Mutating a nanobody against an NFACT RNA-binding domain

A tryptophan, set in a strand close to a histidine, is the most distinctive residue of this site, a patch of strands and loops on an NFACT RNA-binding domain-containing protein from a viral metagenome. The binder is a nanobody (VHH). All structures and binding outcomes here are computed, and none has been checked by experiment.

Target sequence: MKIEKKHIPSLKQDIDFNIGQNAQDNFDIIDISQPTDIWFHLQGTSSCHVIAIIPENMKLDKKQKKQIITQGALICKQNSKAKSQQNVNIIYSEIQNIEKTTIPGQVIVHQQKTICI

Starting nanobody: QVQLVETGGGSVQAGDSLTLSCAASERISSFNVLGWYRQVPGKEREPVAALNITLEASNYADSVEGRFTISRDNAKNTMYLRMSSLKPEDTAVYYCAAIRSLGRRSKTTYWGQGTQVTVSS

Co-folded model of the target and the binder:
Amino acid sequence: MKIEKKHIPSLKQDIDFNIGQNAQDNFDIIDISQPTDIWFHLQGTSSCHVIAIIPENMKLDKKQKKQIITQGALICKQNSKAKSQQNVNIIYSEIQNIEKTTIPGQVIVHQQKTICI
Amino acid sequence: QVQLVETGGGSVQAGDSLTLSCAASERISSFNVLGWYRQVPGKEREPVAALNITLEASNYADSVEGRFTISRDNAKNTMYLRMSSLKPEDTAVYYCAAIRSLGRRSKTTYWGQGTQVTVSS
Repeated sequence: MKIEKKHIPSLKQDIDFNIGQNAQDNFDIIDISQPTDIWFHLQGTSSCHVIAIIPENMKLDKKQKKQIITQGALICKQNSKAKSQQNVNIIYSEIQNIEKTTIPGQVIVHQQKTICI
Repeated sequence: QVQLVETGGGSVQAGDSLTLSCAASERISSFNVLGWYRQVPGKEREPVAALNITLEASNYADSVEGRFTISRDNAKNTMYLRMSSLKPEDTAVYYCAAIRSLGRRSKTTYWGQGTQVTVSS
């Protein structure tokens, strides 16, 4: 896996983002994540998985959540074949809503949200 | 009861193309993930291609990337595997599969009966 660290201004601290490098690695980073960590994937094309690592017991306000989600979505897009496209849809959800399947890298997302960047 | 029926297998020469079909007894859009697997005698069944319905994204085994394409036709309740630039090592029984979740941790995988693909040198 690859790790990117991003400073979140409204939080005044850095958040780590784990980035899967292949189908099995995309599963491995889910396995080490907490239920409230935030998972990201492109909609409509193949994608690495990106997971924002939320410090345990941290309460996030709406602005802090939005900044983290925006950074995770940008990281997901930048690490994809869609990095130069406009208006790319990124699916995100908490890890507790992500169910692995028997097909490596393929998941079922039980509750999802979308951000366009 | 969900039924999946593969067609389109057969014997071809290396470099040829072949398209497999898998007809479903229910709407293809009712599944979460569609897939193709293959099995060589004496080996475990291995994933070849997958199409995630909700993510609208596909992925492939490294050995077939760029040569195989998974697709679907919702009107015909059918998924496809288009195989090009076939190699002798692609010789296997190919199975279509569909995964459906009826709720959290209540998922079922449905399998076809398999169709033989044989690629000669």

Residues are numbered sequentially along each chain, without an antibody numbering scheme. Each design makes one mutation in the nanobody and is compared with the baseline, the best design so far, which at first is the starting sequence.

Claim: the T108->E design and the baseline bind the target about equally. True or false?

Prediction: True, about equally. Neither threonine nor glutamate at this CDR3 position keeps a steady contact with the target, which probably explains why the added negative charge matters so little. The baseline keeps T108.

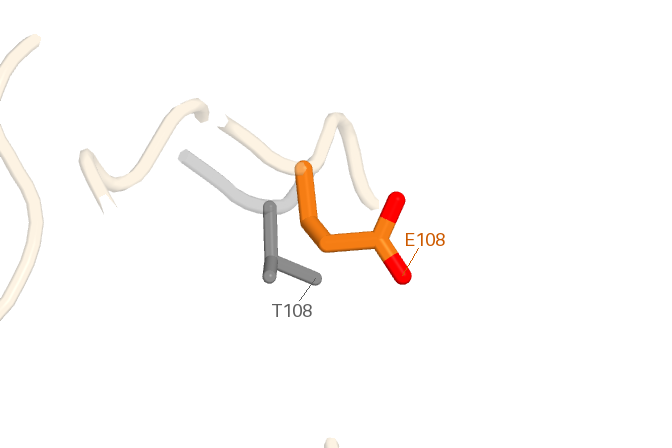
T108->E, with no target residue near enough to draw; close-ups show the old side chain in gray, the new one in orange and target residues in blue. In every panel, a dashed line is a polar contact in that particular model; only those that persist from model to model count as bonds in the text.

What's the verdict on S101->Q?

Prediction: Unfavourable, with much weaker binding. In the baseline, S101 of CDR3 rests against target I108. With glutamine, the nanobody has no reliable placement on the target. Both side chains are polar, so the likely trouble is fitting a longer one where serine sits. S101 stays.

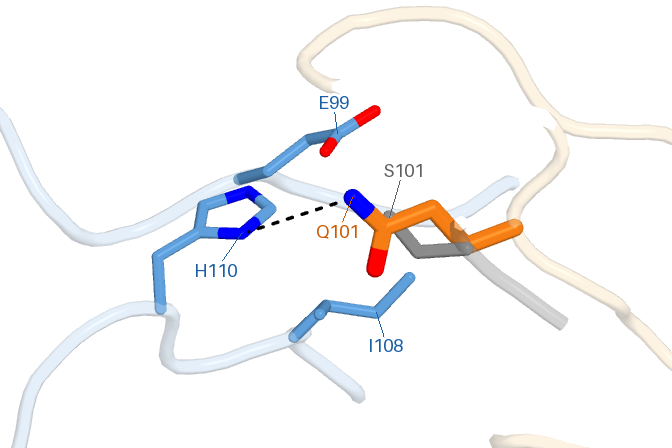
S101->Q beside target E99, I108 and H110.

True or false: the E56->D design would outperform the baseline in binding the target.

Prediction: False, the two would roughly tie. E56 in CDR2 hydrogen-bonds to target G44 and T45, backbone to backbone. Aspartate keeps the bond to T45 and lies against G44. Because the original bonds use the main chain, a shorter acid can plausibly do much the same job. The baseline keeps E56.

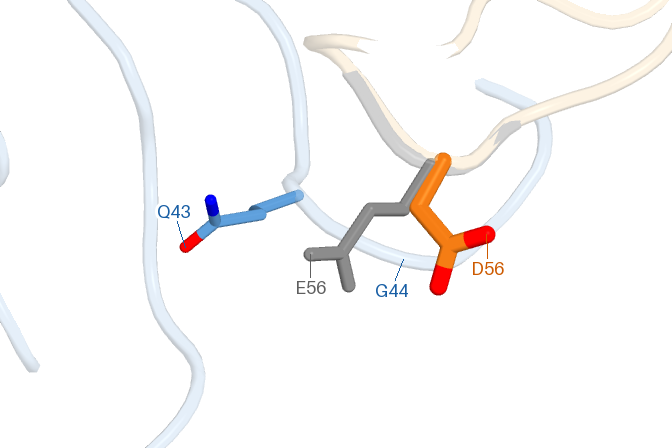
E56->D beside target Q43 and G44.

Claim: S58->F leaves binding about where the baseline has it. True or false?

Prediction: False; the design binds far worse. S58 in CDR2 only grazes target S46, yet phenylalanine here leaves the complex without a dependable model. So slight a contact does not explain the loss, though a bulky ring might crowd the target or disturb CDR2. The mutation is dropped.

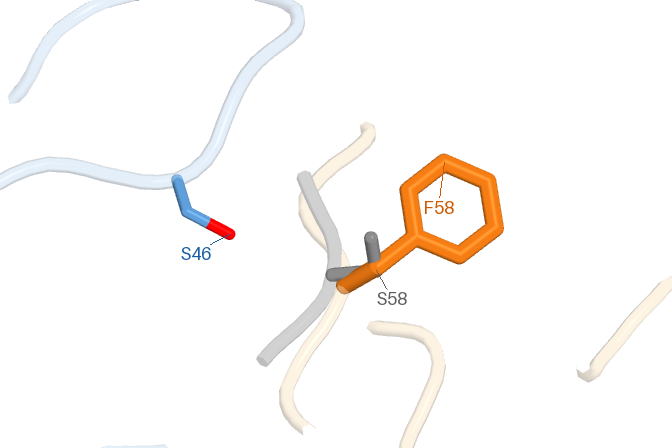
S58->F beside target S46.

What's the verdict on L55->A?

Prediction: Unfavourable, with a large loss of binding. L55 in CDR2 nestles against target W39, H41 and I91, while its backbone hydrogen-bonds to that of target G44. The alanine design finds no convincing position. Leucine suits these rings and the hydrophobic isoleucine, and a lone methyl group presumably cannot cover them. L55 stays.

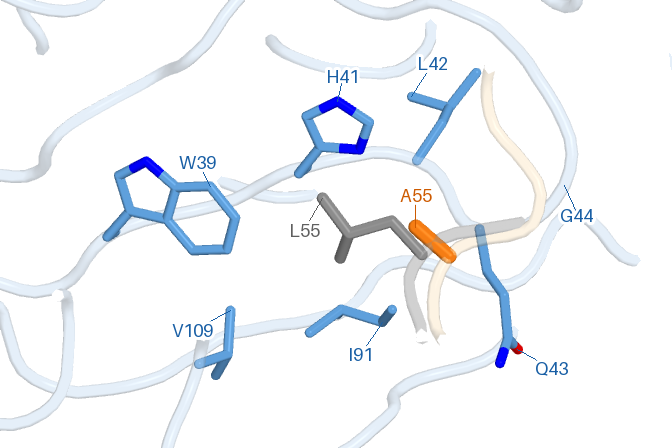
L55->A, laid onto the earlier design's pose, with target residues including W39, H41, G44 and I91.

True or false: E56->H would give stronger binding than the baseline.

Prediction: False, it would underperform. Histidine could in principle make the same backbone bonds to target G44 and T45 as glutamate, but the binding arrangement becomes uncertain. Since aspartate is tolerated, this spot may prefer an acid or dislike a ring; the contacts do not settle which. E56 remains.

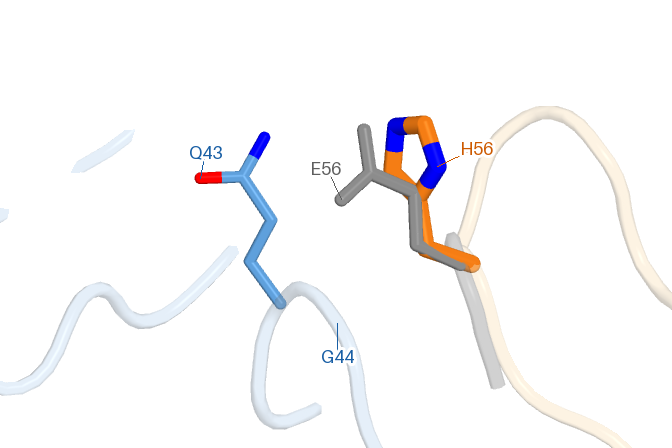
E56->H beside target Q43 and G44.

Claim: the K107->P design and the baseline bind about equally. True or false?

Prediction: False; the design binds better. K107 in CDR3 forms a salt bridge with target E99 and leans on target I108. Proline gives up the charge pair but fits against target E99, T101 and I108, and the nanobody's S101 gains a hydrogen bond to E99. A compact ring that stiffens the loop may be worth more here than a flexible lysine's salt bridge. This design becomes the baseline.

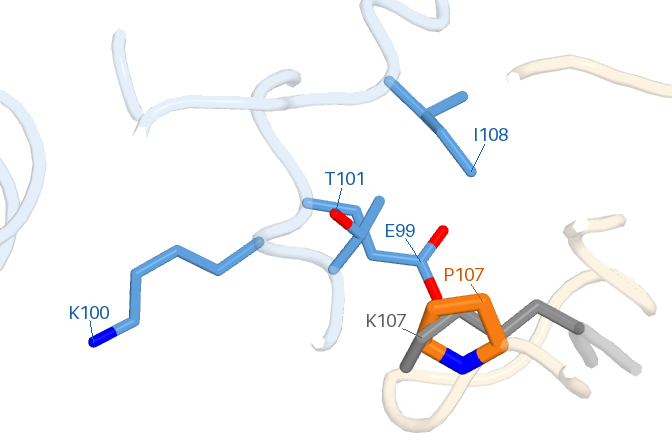
K107->P among target E99, K100, T101 and I108.

What's the verdict on T109->D?

Prediction: Neutral. Binding is essentially unchanged. In the current baseline, T109 of CDR3 hydrogen-bonds to target T102. Aspartate also bonds to T102 and settles against it, so either small polar side chain seems able to serve. The baseline keeps T109.

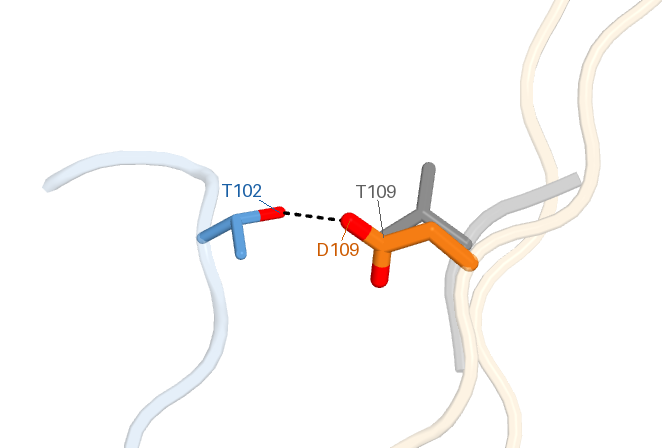
T109->D beside target T102.

True or false: the N52->Y design would bind the target better than the baseline.

Prediction: False, it would fall far short. N52 in CDR2 hydrogen-bonds to target Q106 and to the backbone of target V107. With tyrosine, no trustworthy binding mode emerges. Asparagine's short amide can both donate and accept hydrogen bonds, and a large aromatic ring is unlikely to reproduce that geometry. N52 stays.

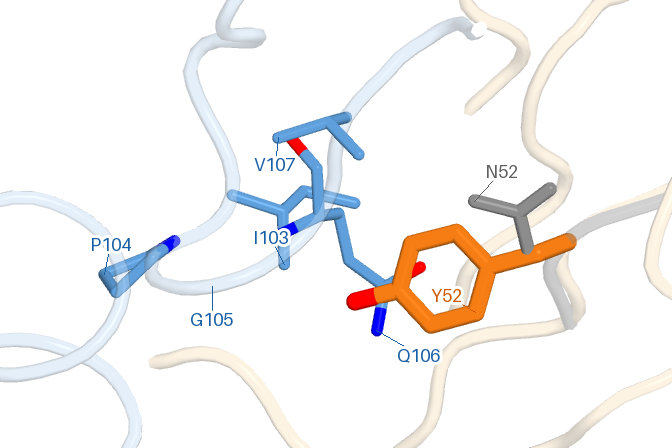
N52->Y, laid onto the earlier design's pose, near target residues including I103, Q106 and V107.

Claim: V33->A binds about as well as the baseline. True or false?

Prediction: False; it binds much worse. V33 in CDR1 presses against target Q106, the same glutamine that N52 bonds to. With alanine, the nanobody's position is in doubt. Removing valine's branches may leave a gap beside Q106. V33 is retained.

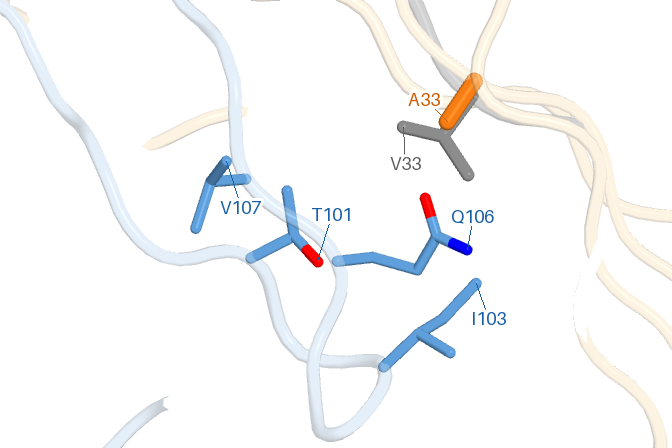
V33->A near target T101, I103, Q106 and V107.

What's the verdict on R105->N?

Prediction: Neutral, with binding about the same. R105 in CDR3 merely brushes target E99, and so does asparagine. An arginine near a glutamate might suggest a useful charge pair, but this one appears to contribute little. The baseline keeps R105.

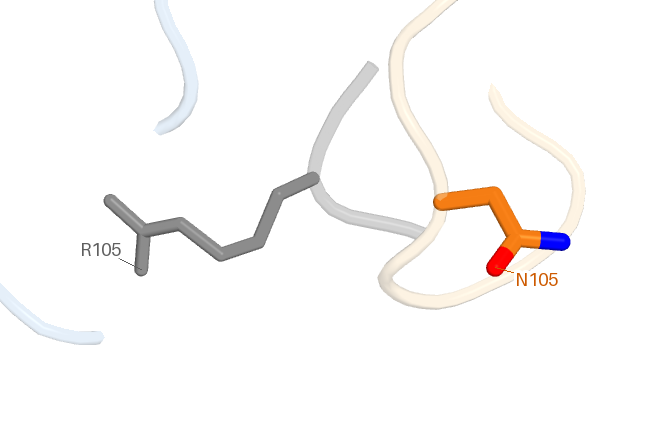
R105->N, with the old binder laid onto the new pose and no target residue near enough to draw.

True or false: the A57->H design would outperform the baseline.

Prediction: False, it would underperform by a wide margin. A57 in CDR2 tucks against target T45, and the histidine design cannot be placed with confidence. This stretch of CDR2 runs close enough to the target loop for their backbones to bond, so there is probably little room for a ring. A57 stays.

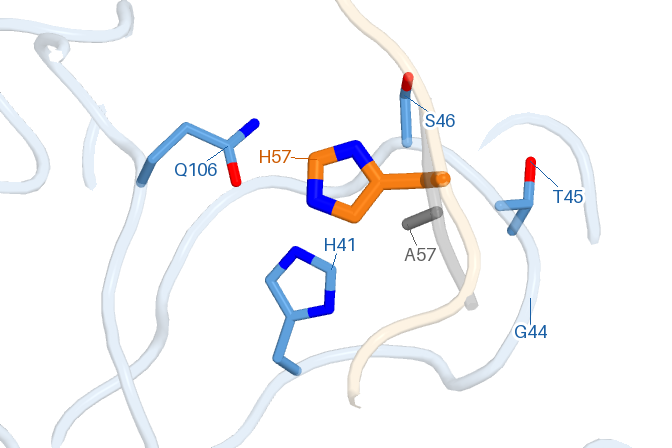
A57->H near target H41, G44, T45, S46 and Q106.

Claim: the I99->A design and the baseline are about equal as binders. True or false?

Prediction: False; the design binds far worse. I99 in CDR3 lies across target T101 and I103, and no credible complex forms with alanine. Isoleucine offers a broad nonpolar surface to those side chains, and trimming it likely removes important hydrophobic contact. I99 is kept.

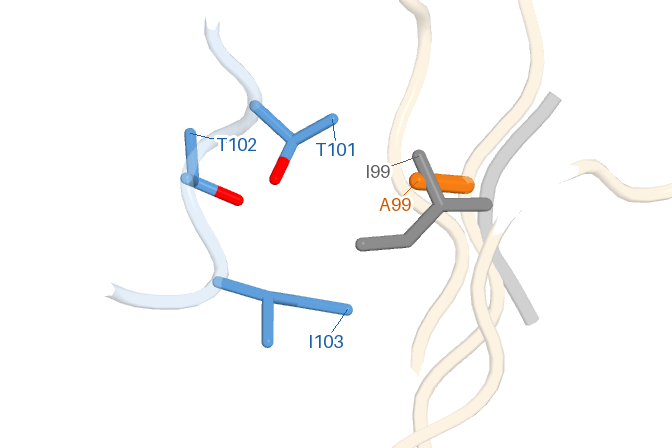
I99->A beside target T101, T102 and I103.

What's the verdict on T54->L?

Prediction: Favourable: binding improves greatly. T54 in CDR2 hardly reaches target I91 and Q112. Leucine sits against target V109 and Q112, and a backbone hydrogen bond links this position to target Q43. The nanobody's E56 also comes to rest on Q43. The longer, nonpolar side chain seems to fill space that threonine leaves open, helping to seat CDR2. This design, carrying both L54 and P107, becomes the baseline.

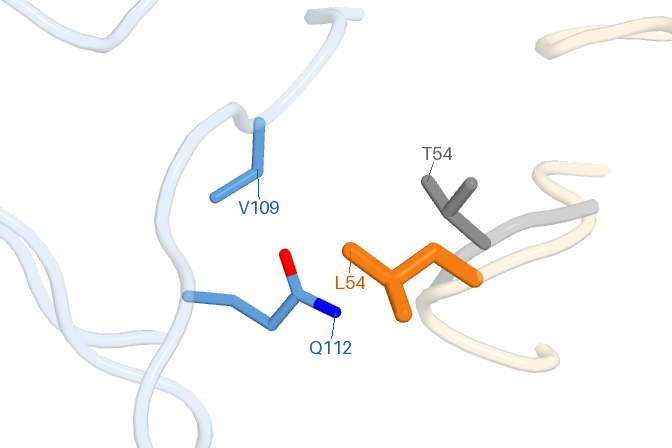
T54->L beside target V109 and Q112.

True or false: V33->P would bind the target more strongly than the baseline.

Prediction: False, it would do far worse. V33 still rests on target Q106 in the baseline, whereas the proline design has no well-supported placement. Proline is close to valine in size, but it restricts the backbone and lacks an amide hydrogen. Taken with the alanine result, this suggests that valine's branched shape matters. V33 stays.

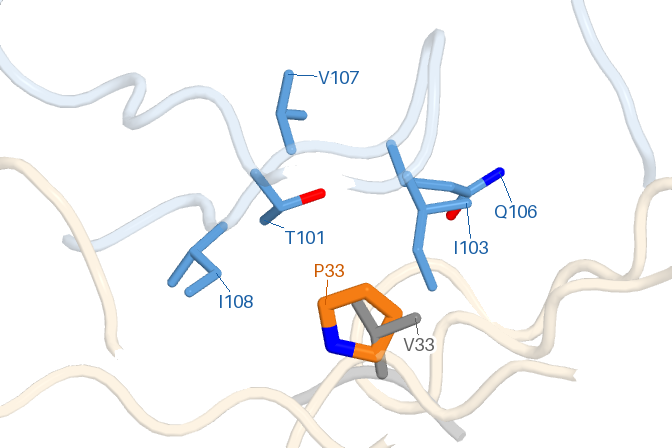
V33->P near target residues including I103, Q106 and I108.

Claim: the N52->K design roughly matches the baseline in binding. True or false?

Prediction: False; it binds much worse. Lysine replaces the amide that bonds to target Q106 and the V107 backbone, and the model of the complex becomes unreliable. Long, charged and unable to accept a hydrogen bond through its side chain, lysine seems as poor a substitute as tyrosine. N52 remains.

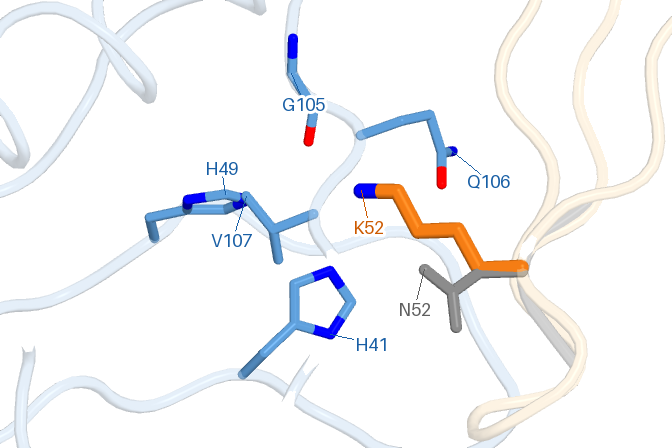
N52->K, laid onto the earlier design's pose, near target residues including H41, Q106 and V107.

What's the verdict on N52->S?

Prediction: Unfavourable, with far weaker binding. Serine just skims target Q106 and loses asparagine's bonds to Q106 and V107. The interface shifts too: the nanobody's V33 leaves Q106, and its I99 and P107 leave target T101. New contacts, from its P47 to target I103 and its N59 to target P104 and Q106, do not compensate. Since smaller and larger replacements both fare poorly, asparagine's particular reach and bonding pattern appear to be what counts. N52 stays.

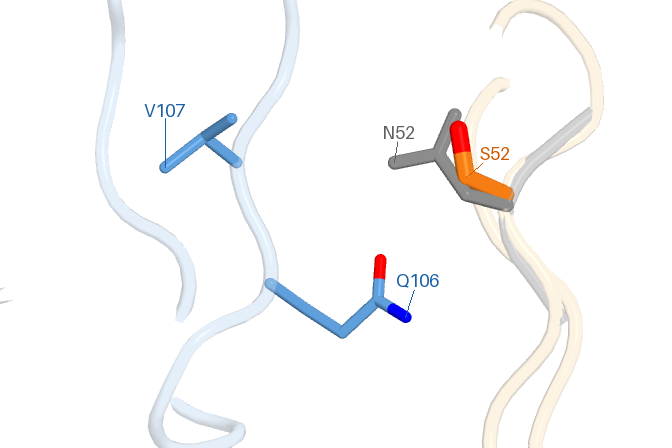
N52->S beside target Q106 and V107.

True or false: the N32->M design would outperform the baseline in binding the target.

Prediction: False, it would trail far behind. Asparagine and methionine at this CDR1 position both contact target I108, so the local picture explains little. Elsewhere, the nanobody's T109 gains a hydrogen bond to target T102, but its L54 loses hold of target Q43, V109 and Q112. Methionine may suit an isoleucine neighbour chemically yet nudge CDR2 out of place. N32 is kept.

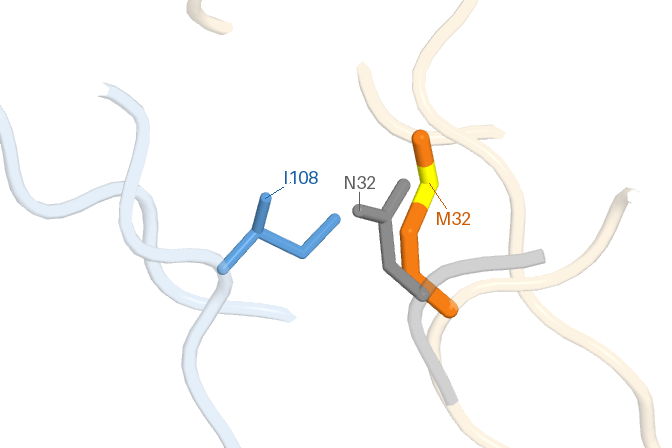
N32->M beside target I108.

The best design overall is the starting nanobody with K107->P and T54->L. It is predicted to bind far better than the start, and its interface is modelled with confidence.

Final nanobody: QVQLVETGGGSVQAGDSLTLSCAASERISSFNVLGWYRQVPGKEREPVAALNILLEASNYADSVEGRFTISRDNAKNTMYLRMSSLKPEDTAVYYCAAIRSLGRRSPTTYWGQGTQVTVSS

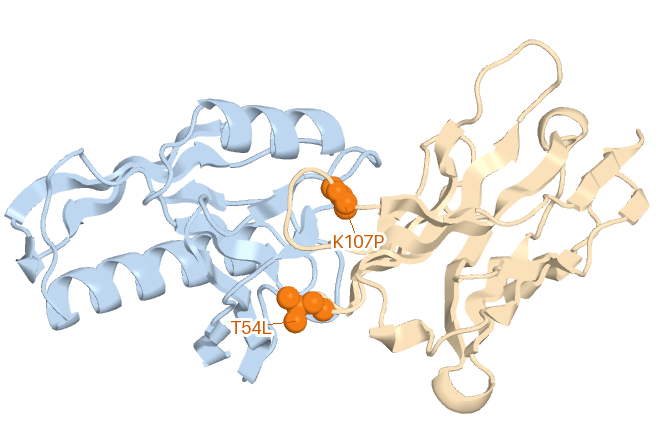
The whole final complex, with the target in pale blue, the binder in pale orange and the side chains that differ from the start as orange spheres.

What does this target want from a binder? The predictions favour substantial hydrophobic side chains at three nanobody positions: L54 against target V109 and Q112, L55 against target W39, H41 and I91, and I99 against target T101 and I103. Around target Q106, they favour a branched valine at binder position 33 and an asparagine at 52, whose amide also reaches the target's V107 backbone. The nanobody's Y37, A50 and N59 add contacts to target I103 or Q106, though they are untested by mutation.

Near target E99 and I108, the predictions favour proline over lysine at binder position 107, a small serine at 101 and asparagine over methionine at 32. Along the target loop from Q43 to S46, they favour close backbone pairing, with either acid at binder position 56 and small residues at 57 and 58. Binder positions 105, 108 and 109 tolerate the polar replacements tried, with no predicted gain.

The changes to avoid, on these predictions, are trimming binder residues 33, 55 or 99 to alanine, putting proline at 33, replacing N52, lengthening 32 or 101, and adding rings at 56, 57 or 58.